A tyrosine on a β-strand, with leucine and isoleucine side chains nearby, marked the site that a nanobody was designed to recognize on a DUF3127 domain-containing protein from Prevotella. All structures described here were modelled, and every binding outcome was predicted from them, not measured.

The target sequence was: MEDLENVVFKVKALQPVVKGISQRDGQAWQRRDVVLEAEENVVYPDALVATLHGSMIEKFTLQEGDRLKVSLHYGVRQWQDRWFNDIRIIKFERV

The starting nanobody was: DVQLQASGGGSVQAGGSLRLSCVASQNISNFPTVGWYRQVPGSQRERVALIFLNIRSYAGSVEGRFTISRDNAKNSIYLQMNNLKPEDSAVYYCRAKGGGDYWGQGTQVTVSS

Co-folded model of the target and the binder:
Amino acid sequence: MEDLENVVFKVKALQPVVKGISQRDGQAWQRRDVVLEAEENVVYPDALVATLHGSMIEKFTLQEGDRLKVSLHYGVRQWQDRWFNDIRIIKFERV
Amino acid sequence: DVQLQASGGGSVQAGGSLRLSCVASQNISNFPTVGWYRQVPGSQRERVALIFLNIRSYAGSVEGRFTISRDNAKNSIYLQMNNLKPEDSAVYYCRAKGGGDYWGQGTQVTVSS
């Protein structure tokens, strides 16, 4: 389910790809956090962190400054007894 | 199960202003996405403005003229429309997305030359 549909953001920052192996089924997984900046005509536009998962990371090479039309899913995750927002990129394309 | 009631539309001359309101029947303050869309007969509904978490986004044709806001105490979503143009004439629909995807019934905006 998409909570935000086809909105253009600018890539402000890219975090390293993080990889691992699932203990449940032995499948490789990967994720990459992307800082998405709103396209606003202000000095400090608002931004959020959203995550690419799996093969979406390999769709094309992202660079800081790229303009992406994205769809996002808003979720939460728990880690070490803390709750965090988990915004996932479901679809994206270069503009 | 969430009902959205849109209001505030009407007729106005070009250059005028209108403020649209949308009141939800249940608490939607935790919904990550709220917005306004518009539709001219025979065309697809287009996004005008939205709030996603802390991000506001506007269609290019309305940027600088329209301002979306929400008031959690009143369980309401607003669209302030300034410097209206005939091209802004449409039925305006509010939308709220959270656990579900809910739409208002629409309110007509008519801008005359």

Numbering ran sequentially along each chain, without an antibody scheme. The tyrosine, target Y74, met binder P32 from CDR1 and F52 and L53 from CDR2. Binder T33, R47 and K97 hydrogen-bonded to the backbone of the target's acidic N-terminal segment. Each step mutated the baseline, meaning the best design up to that point.

The first step, L53W, enlarged a CDR2 leucine that lay against target Y74 and I87. In this variant, predicted recognition of the target was poorer than in the baseline. The tryptophan could not be placed reliably, perhaps because an indole was too bulky for the space the leucine had filled.

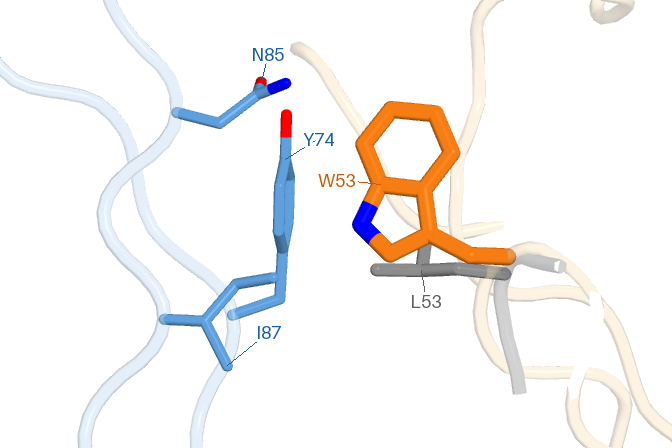
L53W is shown with the old side chain in gray, the new one in orange, and target Y74, N85 and I87 in blue. In every panel, a dashed line is a polar contact in that particular model; some don't hold up in repeat predictions, and the text doesn't count them.

F52S+N54T+G98N replaced a phenylalanine nestled among target D3, L4, L48, L72, Y74 and I87, an asparagine hydrogen-bonded to the backbone of target A47, and a CDR3 glycine that grazed target D3. Set against the baseline, its computed binding was inferior. No dependable arrangement emerged. Loss of the ring's nonpolar surface was a plausible cause, although the mutations were not separated.

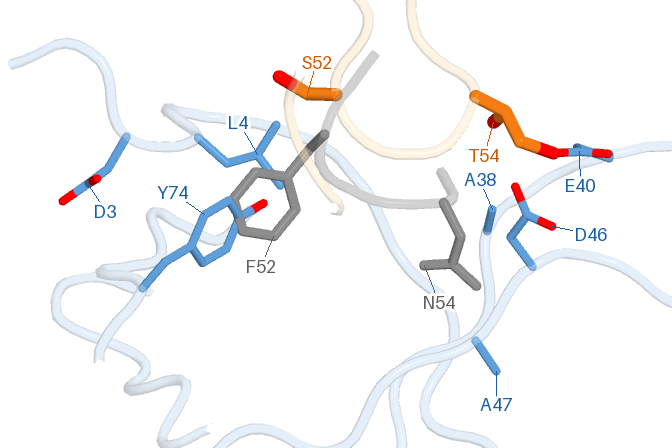
F52S and N54T are shown with target D3, L4, D46, A47 and Y74.

S57I changed a CDR2 serine that only brushed target V7. Following this mutation, predicted binding was greatly enhanced, and the variant became the baseline. The isoleucine packed against target L4 and V7. A branched hydrocarbon probably covered nonpolar strand surface that the short, polar serine had left exposed.

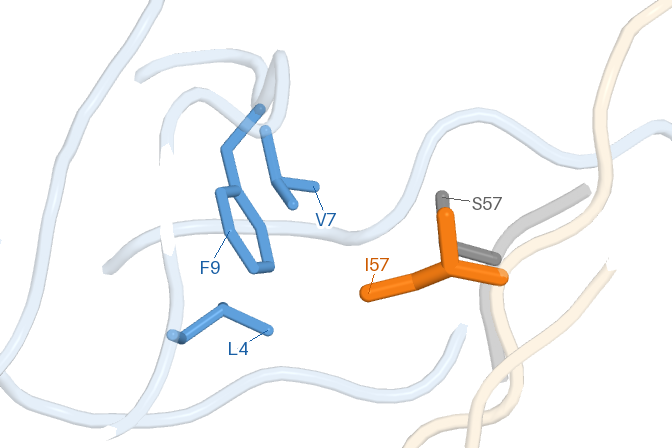
S57I is shown beside target L4, V7 and F9.

F52V shrank the side chain that now contacted target L4, L48, L72 and Y74. With valine there, the design was predicted to rank far below the baseline as a binder. Its position on the target was uncertain. Valine kept the hydrophobic character, so the likely deficit was the reach and flat face of the ring.

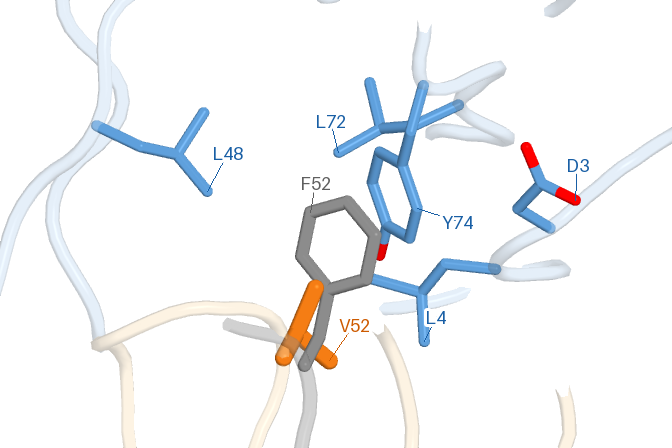
F52V is shown among target D3, L4, L48, L72 and Y74.

S29E+N30D+I55V made acids of two CDR1 residues with no lasting target contact and trimmed an isoleucine resting on target D46, A47 and L48. With these mutations present, the binder's hold was expected to tighten, and all were carried forward. V55 kept the same partners, while E29 and D30 stayed unengaged. Binder N54 regained its hydrogen bond to the backbone of target A47, and binder R56 gained a backbone hydrogen bond and a salt bridge to target D46. The smaller valine may have let CDR2 settle closer, but the credit belonged to the set.

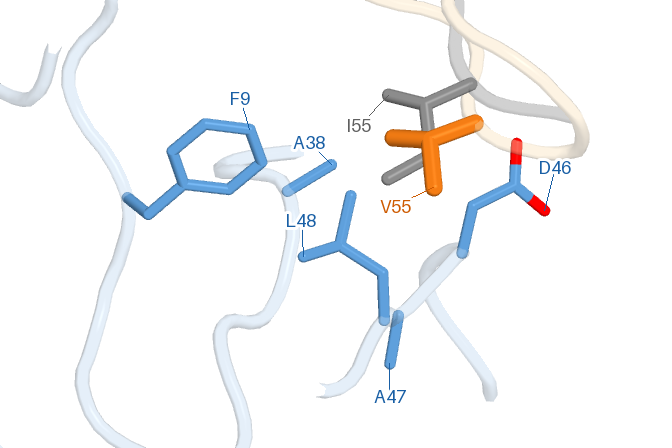
I55V is shown with target F9, A38, D46, A47 and L48.

K97W removed a CDR3 lysine that hydrogen-bonded to the backbone of target E2 and formed a salt bridge with target E5. The variant's predicted affinity came out behind the baseline's. The tryptophan bonded to the backbone of target D3 instead. Binder L50, F52 and I57 picked up packing on target L4, D3 and F9, respectively, while I57 left L4. These gains apparently did not repay the loss of a positive charge beside an acidic segment.

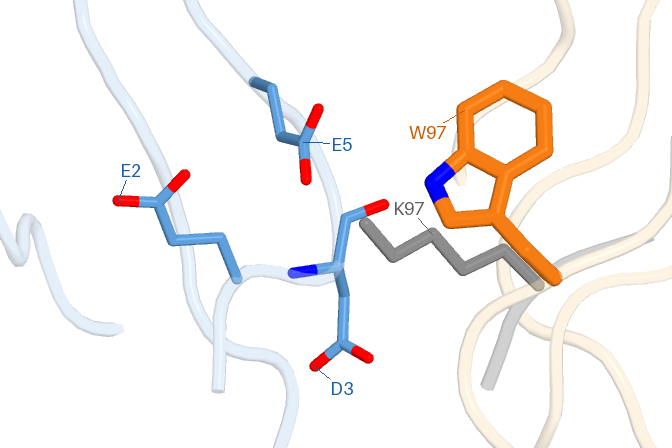
K97W is shown beside target E2, D3 and E5.

P32E+L50P+I57Y altered a proline lying on target D3 and Y74, a leucine skimming target L4, and the isoleucine on target L4 and V7. Modelled recognition was far poorer than in the baseline, and the complex had no well-defined geometry. A carboxylate near target D3, a proline disturbing the binder's backbone, or an oversized ring at position 57 could each have been responsible.

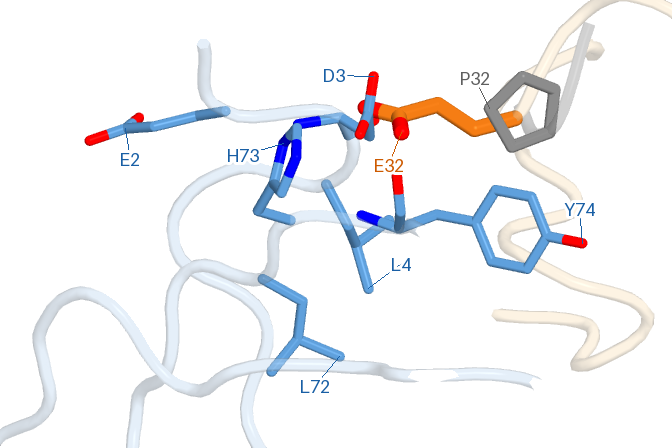
P32E is overlaid on the earlier design's pose, near target E2, D3, L4 and Y74.

V34I+L50V+G99S combined mutations at two positions lacking steady target contact with a shortening of the leucine that skimmed target L4. Compared with the baseline, its computed binding proved superior, and it became the new baseline. I34 and S99 found no steady partners, and V50 still only grazed target L4. Binder I57 now also reached target F9, while binder N54 lost its bond to target A47. The contacts did not clearly explain the gain.

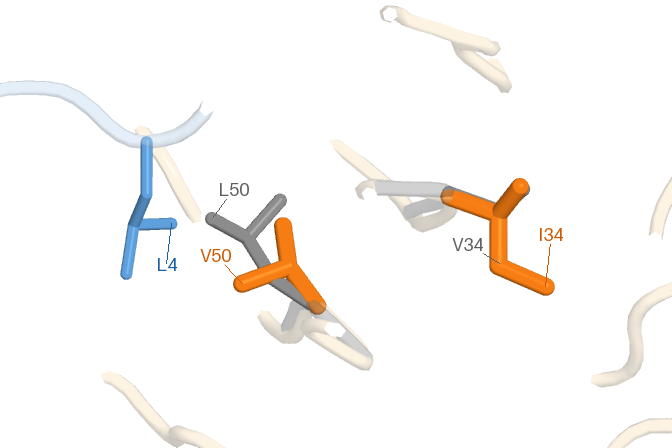
L50V and V34I are shown with target L4.

T33Y replaced the CDR1 threonine that hydrogen-bonded to the backbone of target D3. After this mutation, predicted binding was sharply reduced. The tyrosine lay against target D3 and L4 but did not keep the bond. Also lost were the packing of binder P32 on target D3, that of binder E63 on target E40, and the bond from binder R47 to the backbone of target N6. Binder N54 recovered its bond and binder K97 paired with target D3, yet the large ring had probably pushed the interface out of register.

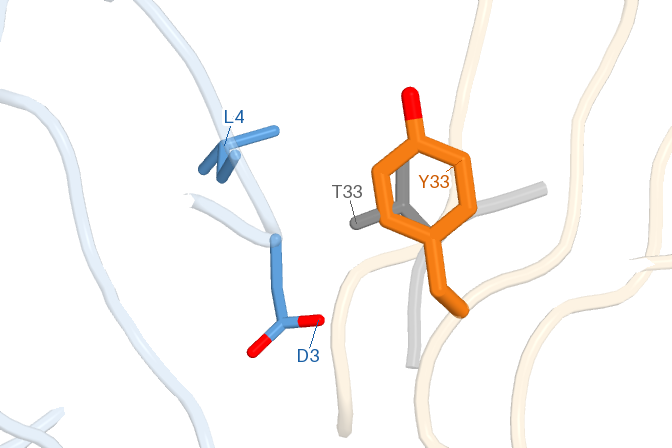
T33Y is shown beside target D3 and L4.

V50Y+I57V+Y58F changed the valine at the edge of target L4, the isoleucine spanning target L4, V7 and F9, and a tyrosine leaning on target E40. So altered, the design was predicted to rank far below the baseline as a binder. Its contacts could not be assigned with confidence. Crowding at position 50 and thinner packing at 57 were both possible, as was an effect of the missing hydroxyl at 58.

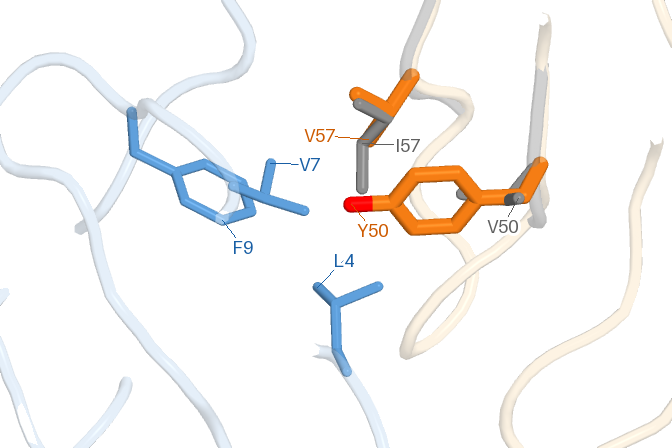
I57V and V50Y are overlaid on the earlier design's pose, with target L4, V7 and F9.

F52M put a flexible thioether in place of the ring surrounded by target L4, L48, L72, Y74 and I87. With methionine present, the binder's hold was expected to loosen greatly. No reliable binding mode was found. Taken with F52V, this suggested that neither hydrophobicity nor length sufficed, and that the patch suited a rigid phenyl ring.

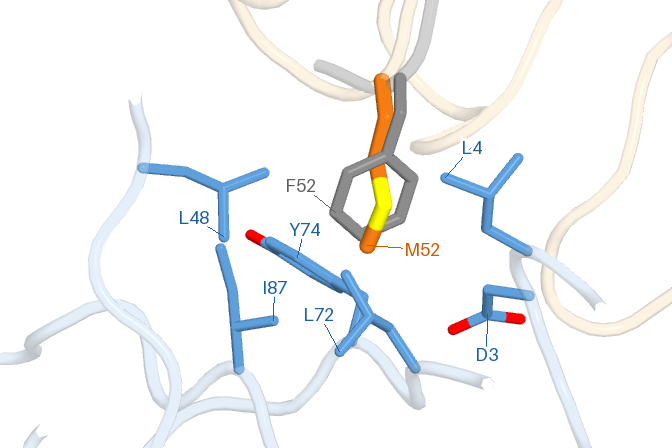
F52M is shown among target L4, L48, L72, Y74 and I87.

F52L+L53Y+K97N exchanged the same ring, the neighbouring leucine on target Y74 and I87, and the lysine that now lay on target D3 and paired with target E5. Its computed affinity came out far behind the baseline's. The model left its placement unsettled. Reshaping the hydrophobic centre while removing a complementary charge may have weakened both regions at once.

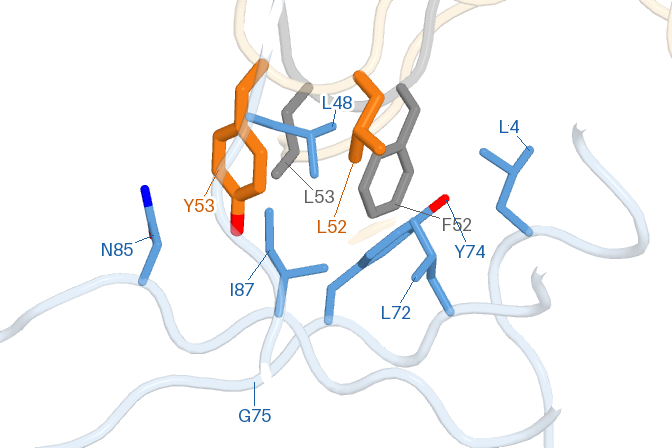
F52L and L53Y are shown with target L4, L48, L72, Y74 and I87.

F52Y+V55A+K97N added a hydroxyl to the ring in that nonpolar patch, shortened the valine on target D46 and L48, and neutralized the lysine paired with target E5. In this variant, predicted recognition was much poorer than in the baseline, with no trustworthy docking geometry. Burying an unpaired hydroxyl is generally costly, but lost packing or lost charge could equally have accounted for the result.

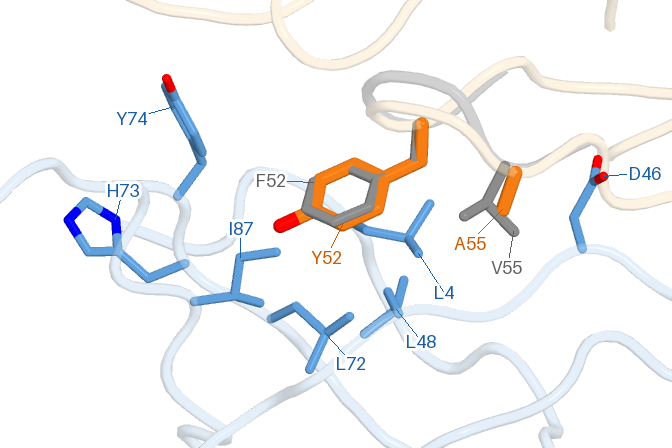
F52Y and V55A are overlaid on the earlier design's pose, with target L4, D46, L48, L72 and Y74.

F52Y+L53P+R56H altered both CDR2 residues on target Y74 and I87, together with the arginine bonded to target D46. Against the baseline, its modelled binding was markedly inferior. The new contacts remained unresolved. Beyond any cost of the hydroxyl, proline may have distorted the loop, and a shorter, mostly neutral histidine would have been a weak partner for the aspartate.

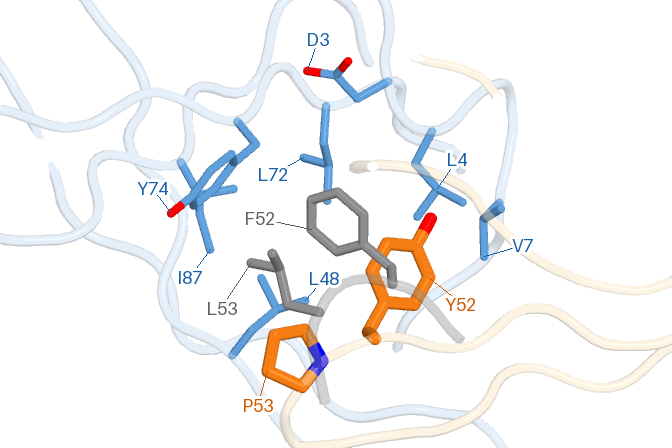
F52Y and L53P are overlaid on the earlier design's pose, among target L4, L48, L72, Y74 and I87.

T33Y+L53D+G100S replaced the threonine bonded to the backbone of target D3, the leucine on target Y74 and I87, and a CDR3 glycine without a steady partner. Following these mutations, predicted binding fell steeply, and the binder could not be positioned with confidence. T33Y had been damaging alone, and a carboxylate facing nonpolar surface may have added to the cost.

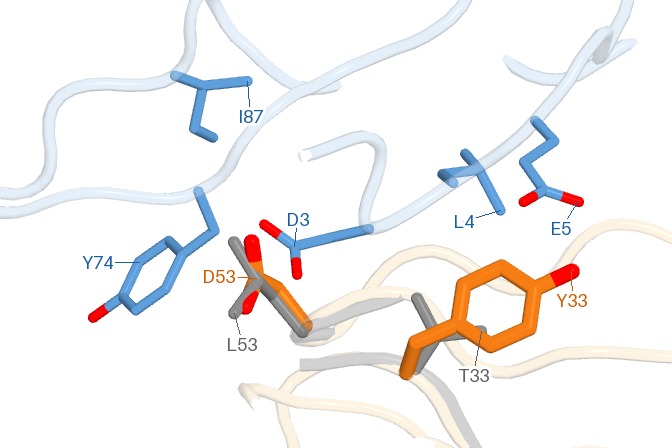
L53D and T33Y are overlaid on the earlier design's pose, with target D3, L4, E5, Y74 and I87.

T33R put a long, positive side chain where threonine had bonded to the backbone of target D3. With arginine there, the design was expected to rank far below the baseline as a binder. No convincing complex was obtained, despite the acids nearby. As with tyrosine, the likely explanation was that this position had room only for a compact hydrogen-bonding group.

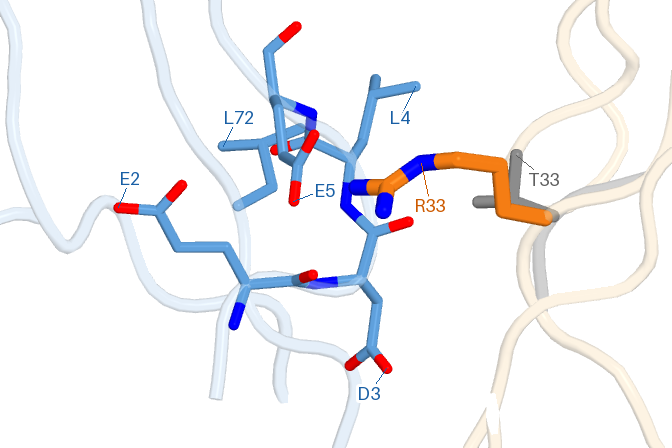
T33R is overlaid on the earlier design's pose, near target E2, D3, L4 and E5.

F52A+V55Y+K97R removed the ring from the patch around target Y74, enlarged the valine on target D46 and L48, and swapped the lysine at target E5 for another cation. With this combination, the binder's hold was predicted to loosen severely. Its orientation was left in doubt. The positive charge had been retained, so a cavity at position 52 or crowding at 55 seemed the likelier cause.

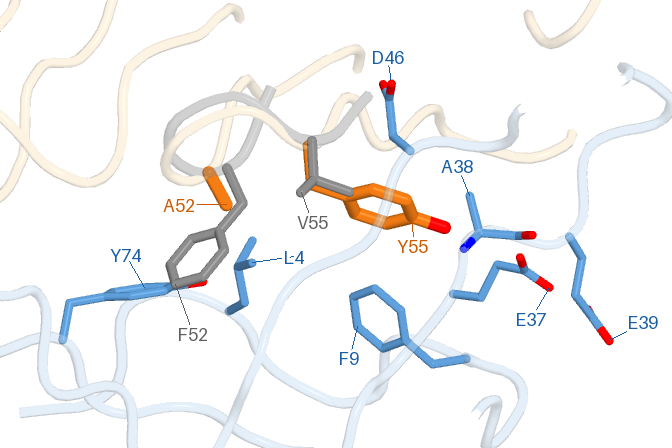
V55Y and F52A are shown with target L4, F9, A38, D46 and Y74.

V55I+Y58W+R95E changed the valine on target D46 and L48, the tyrosine on target E40, and a CDR3 arginine in glancing contact with target E5. The variant's predicted affinity came out far behind the baseline's. I55 rested on target D46, A47 and L48, W58 scarcely reached target E40, and E95 had no steady partner. Binder R56 lost its hydrogen bond and salt bridge to target D46, and binder I57 left target F9. Those R56 bonds had first appeared with valine at 55, hinting that isoleucine hindered them, although charge reversal near target E5 or the larger ring at 58 might have mattered as much.

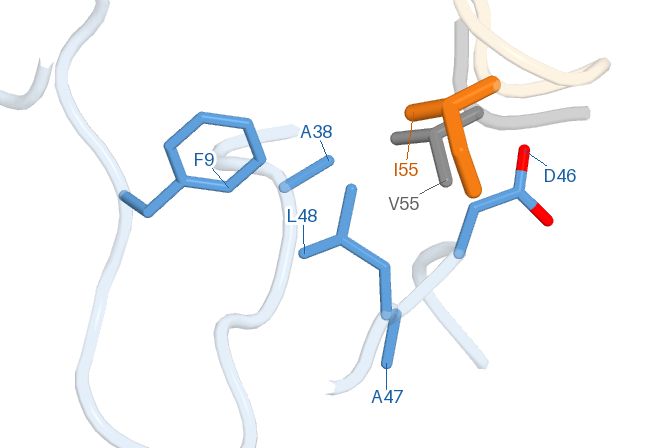
V55I is shown with target F9, A38, D46, A47 and L48.

The best design overall carried S29E+N30D+V34I+L50V+I55V+S57I+G99S. Its interface was modelled with confidence, and it was predicted to bind far better than the starting nanobody.

Its sequence was: DVQLQASGGGSVQAGGSLRLSCVASQNIEDFPTIGWYRQVPGSQRERVAVIFLNVRIYAGSVEGRFTISRDNAKNSIYLQMNNLKPEDSAVYYCRAKGSGDYWGQGTQVTVSS

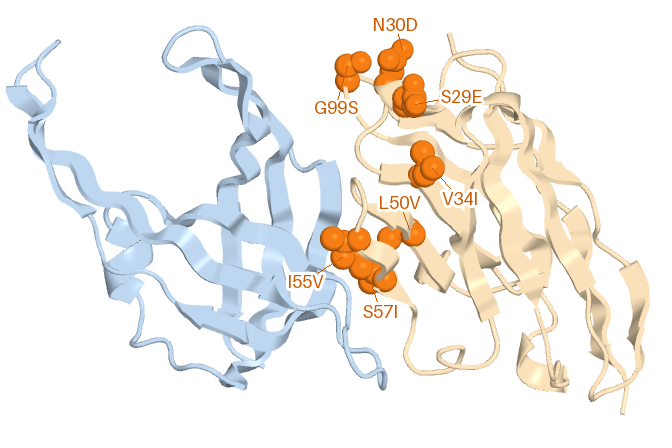
The whole final complex is shown with the target in pale blue, the binder in pale orange, and side chains that differ from the start as orange spheres.

The predictions favored a binder whose CDR2 fitted closely against the target's nonpolar strands. That meant phenylalanine at 52 against target L4, L48, L72, Y74 and I87, leucine at 53 on target Y74 and I87, and isoleucine at 57 across target L4, V7 and F9, the only gain traced to a single mutation. Valine at 55 and arginine at 56 appeared to suit the region around target D46, though that evidence came from combined mutations.

Along the target's acidic N-terminal segment, the predictions favored a compact hydrogen-bonding threonine at binder position 33 and a lysine at 97 to pair with target E5. Framework R47, which was never varied, supplied further bonds to the target backbone. The models disfavored replacing the phenyl ring at 52, adding bulk at 33 or 53, and trading the charge at 97 for an aromatic ring. Added hydrophobic surface was expected to help where it reached an uncovered nonpolar patch, and to hurt where it displaced a well-placed polar contact.